Target, a rubredoxin from unclassified Candidatus Dependentiae: MEKPLIQPYICAVCNYLYDDESAEKDHNNAPIPFTQLPEEWRCPICGVSQDQFTITTSDRTPDVPELPNK

Starting binder, a 123-residue nanobody: QVKLEESGGGSVQAGGSLRLSCAASGHISSDDAWGWFRQVPGKEREGVARIEIIDGDTWYADSVRDRFTISQDNAKNTVYLQMNSLKLEDTAIYYCTLILFDETRRRYNKAVWGQGTQVTVSS

Co-folded model of the target and the binder:
């Protein structure tokens, strides 16, 4: 069972997930925690600032549709 | 690549209404979502509304909740934004977006943007 290295966050607007896989990486290729991002960082999908993100669970937030055909 | 064509912008007095439309040419996945964003030059971009294509689930920014309604017509590959009770602070360039879901990565990772349409609210 995998534990996340960093606390995941999700964009409230576009549902971009900031997690171990998508996170910005430091010079050691380690994910940078969301709270350590510079203030000028913006969501790579929709361009909103960090104040429009919320903490999500380590079990990926299911803002993706969950209907049977998905 | 999908192209987006926006229409319906313009000038209106405060308290008035406008309806924005955005049509996509090309393929749209039911896993994608439509979005409306707005930006005043020199200020941060703001999310306005989102609708998920497959189930019609919606999200609204607090500043527009109960005044704006996002809707879709899947047969026409079109999203709408009905803007009622318009205020001076709603003046902005409004952008239509298609937020793309990557089935392999099981996450949203890209957006397609319209050219923007000006909405001007005067007193």
């Amino acid at each position: 069972m995998e534990k996340p290295l960093i606390q995941p966050y999700i964009c409230a607007v576009c549902n971009y997930l900031y997690d171990d896989e998508s996170a910005e990486k430091d010079h050691n290729n380690a994910p940078i925690p969301f709270t350590q991002l510079p203030e000028e960082w913006r969501c790579p999908i929709c361009g909103v600032s960090q104040d429009q993100f919320t903490i999500t669970t380590s079990d990926r937030t299911p803002d993706v549709p969950e209907l049977p055909n998905k | 690549q999908v192209k987006l064509e926006e229409s319906g912008g313009g000038s209106v007095q405060a308290g008035g209404s406008l309806r924005l439309s955005c049509a996509a040419s090309g393929h749209i996945s039911s896993d994608d979502a439509w979005g409306w964003f707005r930006q005043v030059p020199g200020k941060e971009r703001e999310g306005v509304a989102r609708i998920e294509i497959i189930d019609g689930d919606t999200w609204y920014a607090d500043s527009v909740r109960d005044r704006f309604t996002i809707s879709q017509d899947n047969a026409k590959n079109t999203v709408y934004l009905q803007m009622n009770s318009l205020k001076l602070e709603d003046t902005a360039i409004y952008y239509c977006t298609l937020i793309l879901f990557d089935e392999t990565r099981r996450r949203y990772n890209k957006a397609v943007w319209g050219q923007g349409t000006q909405v001007t609210v005067s007193s």

The site took in the target's Ala12–Cys14 loop, the Asn15–Leu17 strand, a second loop bearing Arg42, Ile45 and Cys46, and parts of the tail from Arg60 onward. The nanobody met it with framework residues as well as its binding loops (CDRs). Numbering runs sequentially along each chain and follows no antibody scheme. All structures and binding outcomes here were computed rather than measured.

## Round 1: Glu52Met

Glu52, in the binder's CDR2, only grazed target Asn15, Asp63 and Pro65. The binder with Glu52Met was predicted to match the running best, still the starting design. Methionine brushed Asn15 alone, and binder Arg50 moved its hydrogen bond from the target backbone at Val13 to Ala12. Little seemed to be gained or lost, and the swap was dropped.

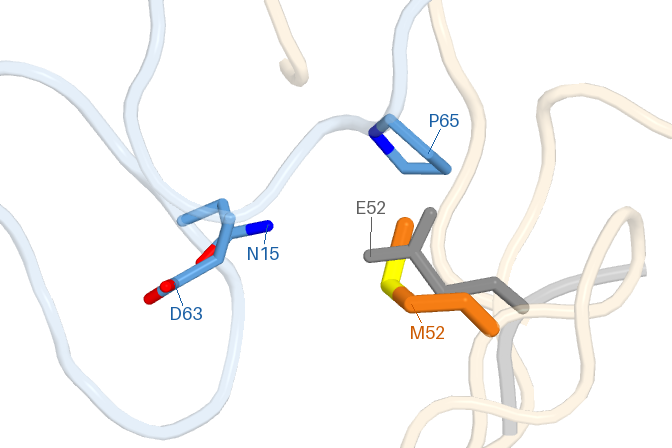
Glu52Met with target Asn15, Asp63 and Pro65, showing the old side chain in gray, the new in orange and target residues in blue. In every panel, a dashed line is a polar contact in that particular model; the text follows the consensus of the predictions, so the two can differ.

## Round 2: Arg50Ser

Arg50, also in CDR2, hydrogen-bonded to the backbone of target Val13. With Arg50Ser, the binder was expected to bind less tightly. The complex could not be modelled reliably, but serine was probably too short to reach that backbone. Arginine stayed.

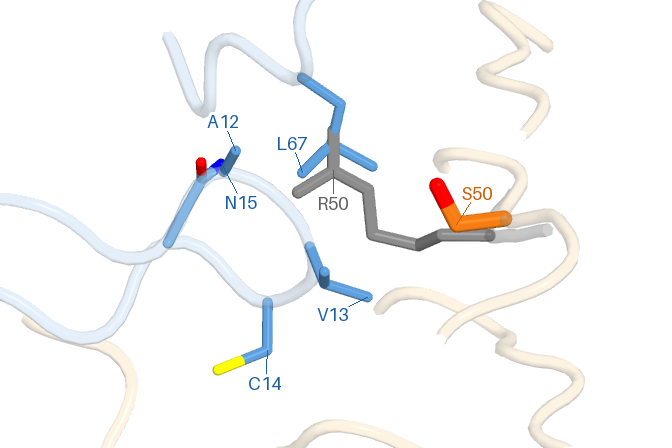
Arg50Ser with target Ala12, Val13, Cys14 and Asn15.

## Round 3: Asp55Met

Asp55 in CDR2 had no lasting contact with the target. Asp55Met left the predicted stability of the complex about unchanged. Methionine found no partner either, which likely explained the result, and it was not kept.

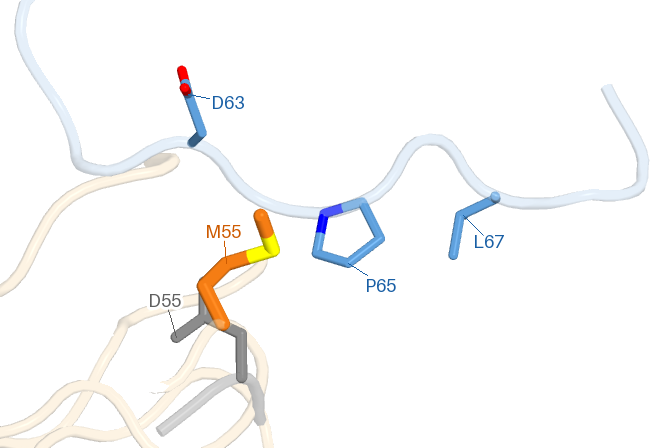
Asp55Met with target Asp63, Pro65 and Leu67.

## Round 4: Arg107Asn

Arg107 in CDR3 formed salt bridges with target Asp19 and Glu21 and lay against the latter, but it also sat near the target's positively charged Arg60. Predicted affinity with Arg107Asn improved on the running best, and the swap was carried forward.

Asparagine nestled against target Tyr16 and Leu17 and hydrogen-bonded to the Leu17 backbone. Binder Glu52 gained a hydrogen bond to target Asn15, while target Arg60 now bonded to the backbone of binder Arg105 and rested against binder Arg106. Relief of charge repulsion and a close fit to the strand plausibly outweighed the lost salt bridges.

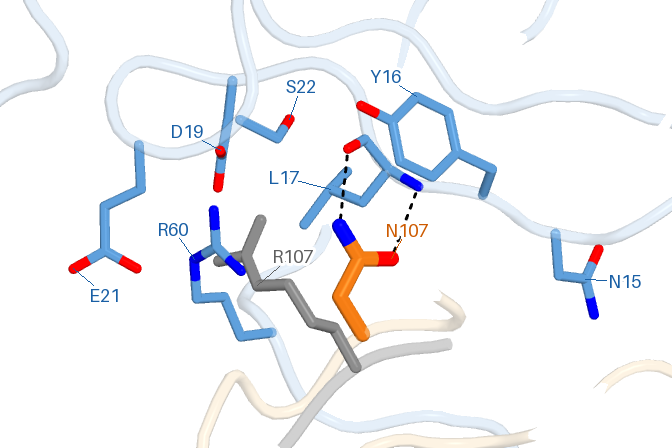
Arg107Asn with target Tyr16, Leu17, Asp19, Glu21 and Arg60.

## Round 5: Asp55Tyr

Binder Asp55 still lacked a steady partner. Here Asp55Tyr kept predicted binding level. Tyrosine did not engage the target, binder Glu52 lost its bond to target Asn15, and binder Phe101 came away from target Pro62. Those contacts apparently counted for little. The swap was set aside.

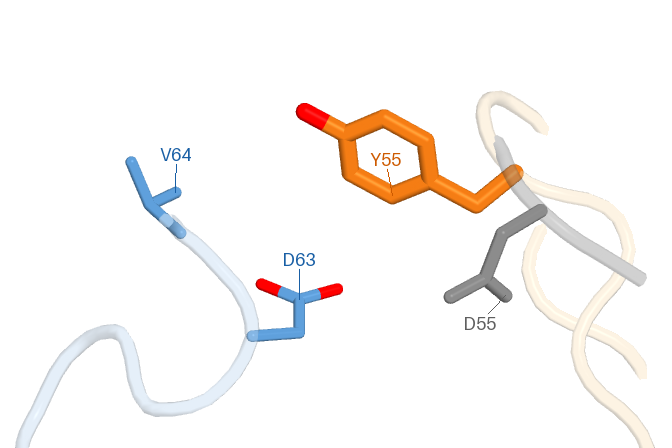
Asp55Tyr with target Asp63 and Val64.

## Round 6: Arg50Asp

This swap reversed the charge of binder Arg50, which bonded to the target's Val13 backbone. The binder with Arg50Asp was predicted to fall far short of the running best and was discarded. No dependable structure emerged. Like serine, aspartate lacks arginine's reach, and it cannot ordinarily donate a hydrogen bond to a backbone carbonyl, which may explain the larger loss.

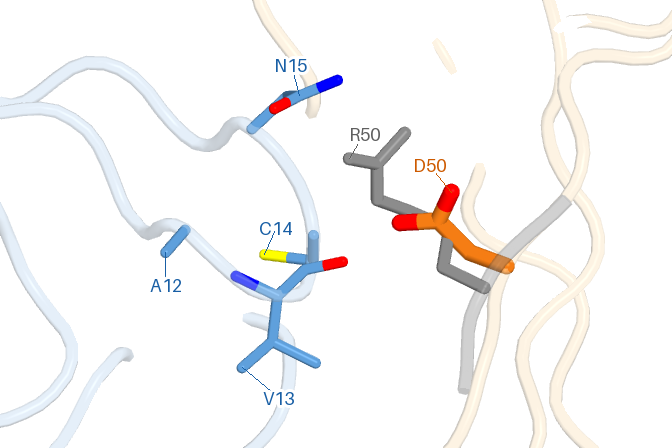
Arg50Asp with target Ala12, Val13, Cys14 and Asn15.

## Round 7: Ala33Gln

Ala33 in CDR1 made no consistent contact with the target. With Ala33Gln, the binder was expected to bind more tightly. Glutamine hydrogen-bonded to the backbone of target Cys14 and to Asn15, and also lay along Asn15. The longer side chain seemed to bridge a gap and bring its amide to polar partners. It joined Arg107Asn in the running best.

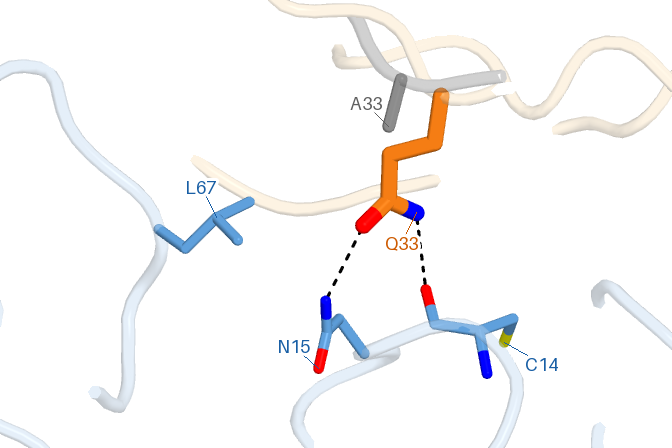
Ala33Gln with target Cys14, Asn15 and Leu67.

## Round 8: Lys110Glu

Lys110 in CDR3 skimmed target Ile45. Lys110Glu left the modelled complex about as stable as before. Glutamate made the same faint contact, suggesting that charge mattered little here. Lysine was retained.

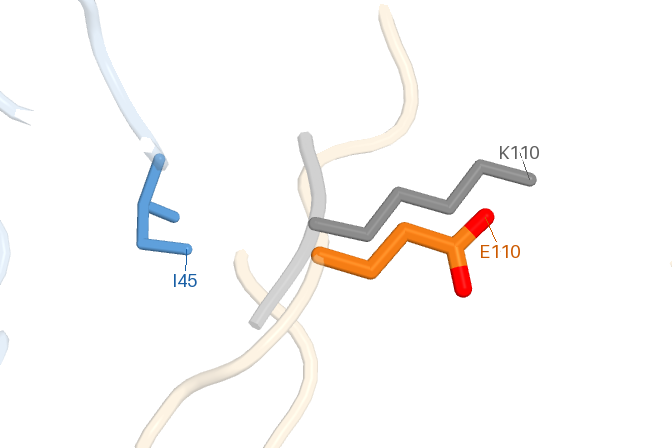
Lys110Glu with target Ile45.

## Round 9: Arg105Lys

Arg105 in CDR3 hydrogen-bonded through its own backbone to target Arg60. Computed affinity with Arg105Lys showed no real departure from the running best. Lysine preserved both the charge and the backbone bond, probably making it an equivalent substitute. It was not adopted.

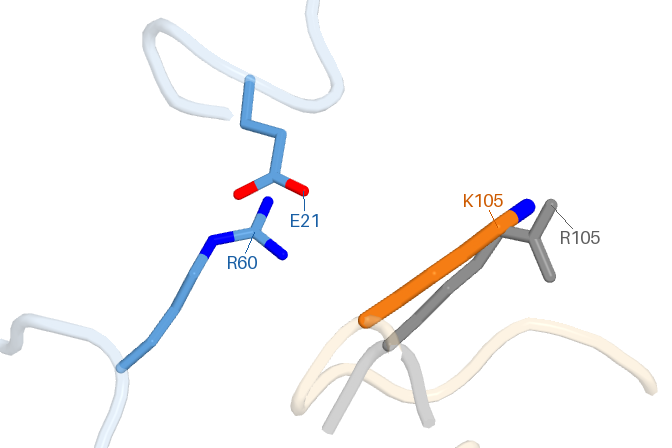
Arg105Lys with target Glu21 and Arg60.

## Round 10: Asn107Tyr

Binder Asn107 sat against target Tyr16 and Leu17 and bonded to the Leu17 backbone. Here Asn107Tyr sharply lowered predicted binding and was rejected. The binder could not be placed with confidence, so it remained an inference that the ring was too bulky to fit against the strand and replace the amide's bond.

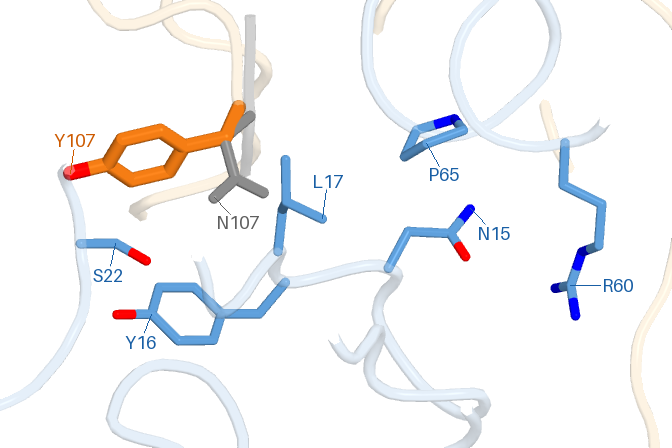
Asn107Tyr with target Asn15, Tyr16, Leu17 and Arg60.

## Round 11: Asp55Ile

In the running best, binder Asp55 now lightly brushed target Lys70. The binder with Asp55Ile was predicted to perform about equally well. Isoleucine leaned on target Pro65, but this hydrophobic contact was perhaps too peripheral to help. Aspartate stayed.

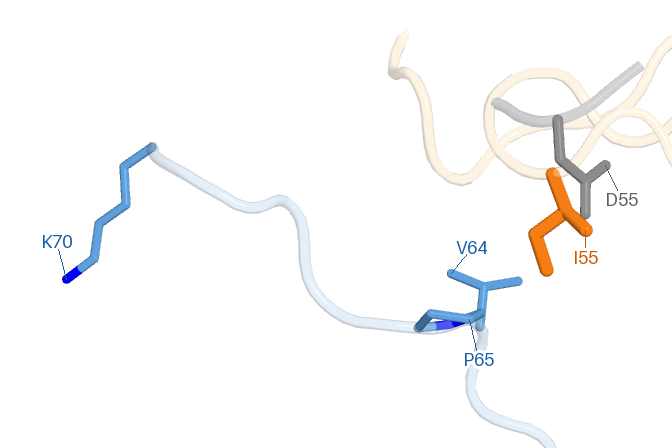
Asp55Ile with target Val64, Pro65 and Lys70.

## Round 12: Trp59His

Trp59 in CDR2 covered target Ala12 and Val13. With Trp59His, the binder was expected to bind far less tightly. Histidine held no steady contact, the binder shifted on the target, and its Arg105 backbone lost the bond to target Arg60. The smaller, more polar ring probably could not anchor this hydrophobic patch. Tryptophan was retained.

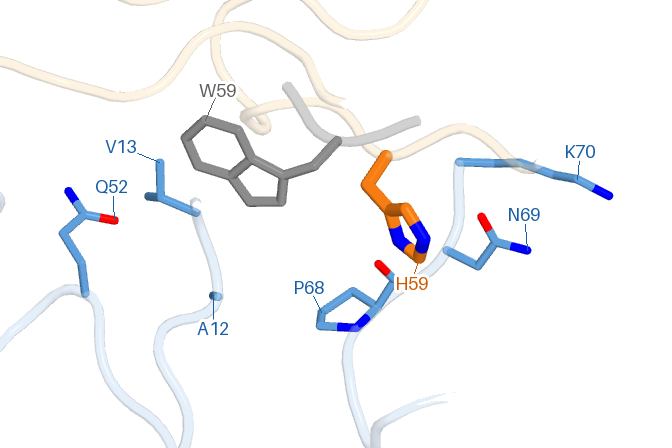
Trp59His with target residues including Ala12 and Val13.

## Round 13: Asn107Val

This swap removed the amide of binder Asn107, which lay against target Tyr16 and Leu17 and bonded to the latter's backbone. Asn107Val was predicted to destabilize the complex severely and was dropped. There was no trustworthy structure to inspect. Valine is small, so bulk alone could not explain the losses at this position, and the missing amide hydrogen bond was a likelier common cause.

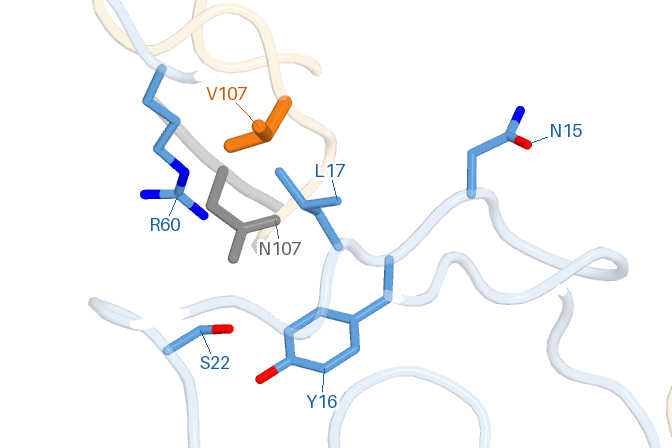
Asn107Val with target Asn15, Tyr16, Leu17 and Arg60.

## Round 14: Asp55Ser

Binder Asp55 had only its glancing contact with target Lys70. Predicted affinity with Asp55Ser stayed in line with the running best. Serine had no regular partner and was not kept. Along with methionine, tyrosine and isoleucine, it suggested that this position contributed little.

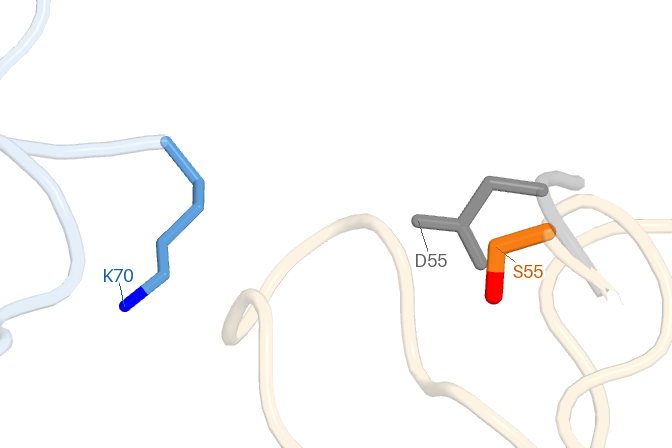
Asp55Ser with target Lys70.

## Round 15: Arg105Thr

Binder Arg105 offered its backbone to target Arg60 for a hydrogen bond. Here Arg105Thr held predicted binding steady. Threonine only grazed target Glu21 and no longer showed that bond, so neither the bond nor the positive charge appeared essential. The running best was unchanged.

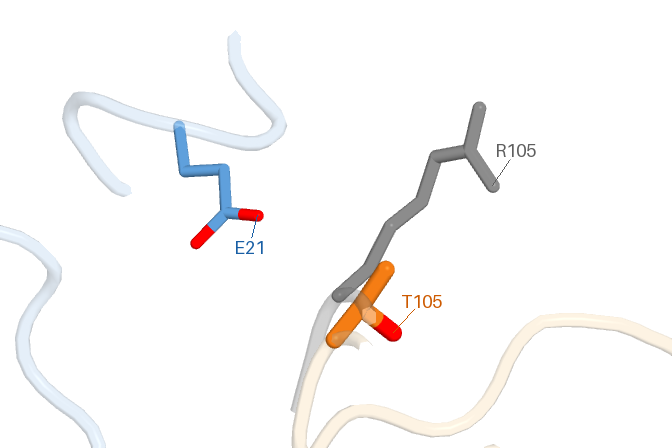
Arg105Thr with target Glu21.

## Round 16: Tyr108Thr

Tyr108 in CDR3 rested against target Asn15. The binder with Tyr108Thr was predicted to underperform the running best, so tyrosine stayed. Threonine kept the Asn15 contact and added a hydrogen bond to the backbone of target Tyr16. The contacts did not explain the decline, though the ring's broader surface may have mattered.

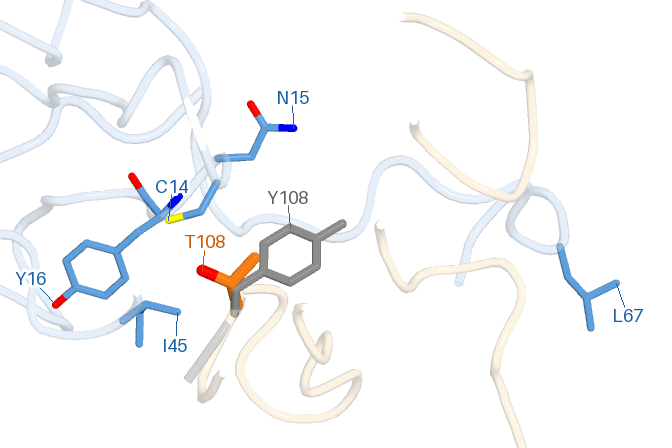
Tyr108Thr with target Cys14, Asn15, Tyr16 and Ile45.

## Round 17: Gln33Met

Binder Gln33 lay along target Asn15 and hydrogen-bonded to it and to the Cys14 backbone. With Gln33Met, the binder was expected to bind less tightly. Methionine touched both residues but bonded to neither, and binder Arg50 lost a hydrogen bond to the target's Ala12 backbone. Since the side chains are similar in length, glutamine's advantage probably lay in its amide. Glutamine stayed.

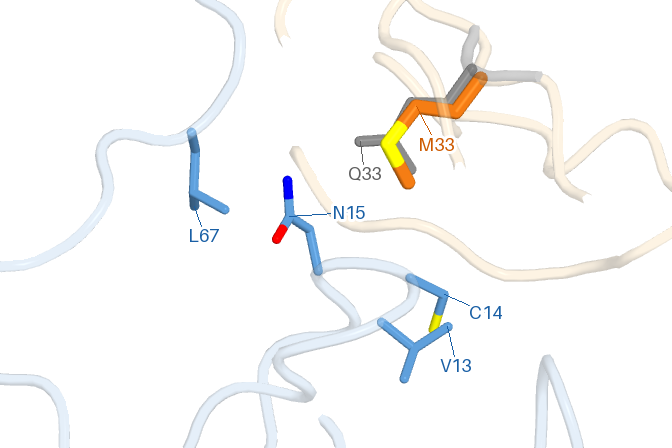
Gln33Met with target Val13, Cys14, Asn15 and Leu67.

## The final design and what the predictions favored

The overall best design was Ala33Gln/Arg107Asn: QVKLEESGGGSVQAGGSLRLSCAASGHISSDDQWGWFRQVPGKEREGVARIEIIDGDTWYADSVRDRFTISQDNAKNTVYLQMNSLKLEDTAIYYCTLILFDETRRNYNKAVWGQGTQVTVSS

It was predicted to bind far better than the starting design, with moderate confidence in the modelled interface.

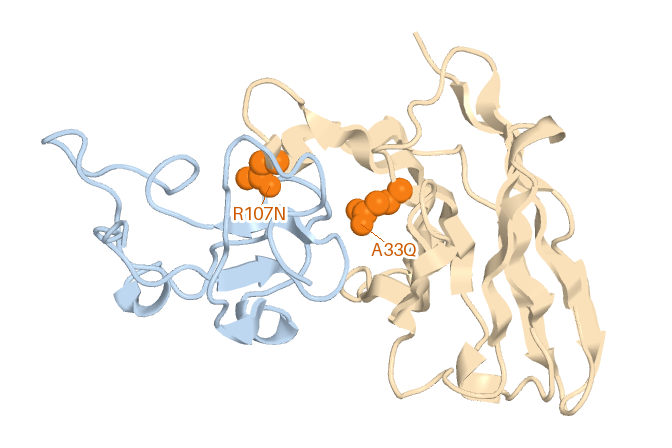
The final complex, with the target in pale blue, the binder in pale orange and the Ala33Gln/Arg107Asn side chains as orange spheres.

The predictions favored neutral amides that could hydrogen-bond along the target's Cys14–Leu17 stretch: glutamine at binder position 33 and asparagine at 107. They also favored the long hydrogen-bond donor Arg50 and the large hydrophobic ring of Trp59, both facing target Ala12 and Val13, and the binder's aromatic Tyr108 against target Asn15.

Other binder contacts in the final model went untested. These included Phe37 on target Val13 and Cys46, Ile99 on Cys14, Ala111 on Ile45, Trp113 on Cys46, and the salt bridge from Glu44 to Arg42. Binder positions 52, 55, 105 and 110 tolerated the swaps tried without a predicted gain.

In the binder, the predictions argued against short or acidic residues at 50, smaller replacements for the rings at 59 and 108, and nonpolar side chains at 33. At 107 they strongly disfavored tyrosine and valine, and even a salt-bridging arginine, lying close to target Arg60, fared worse than an asparagine bonded to the target's backbone.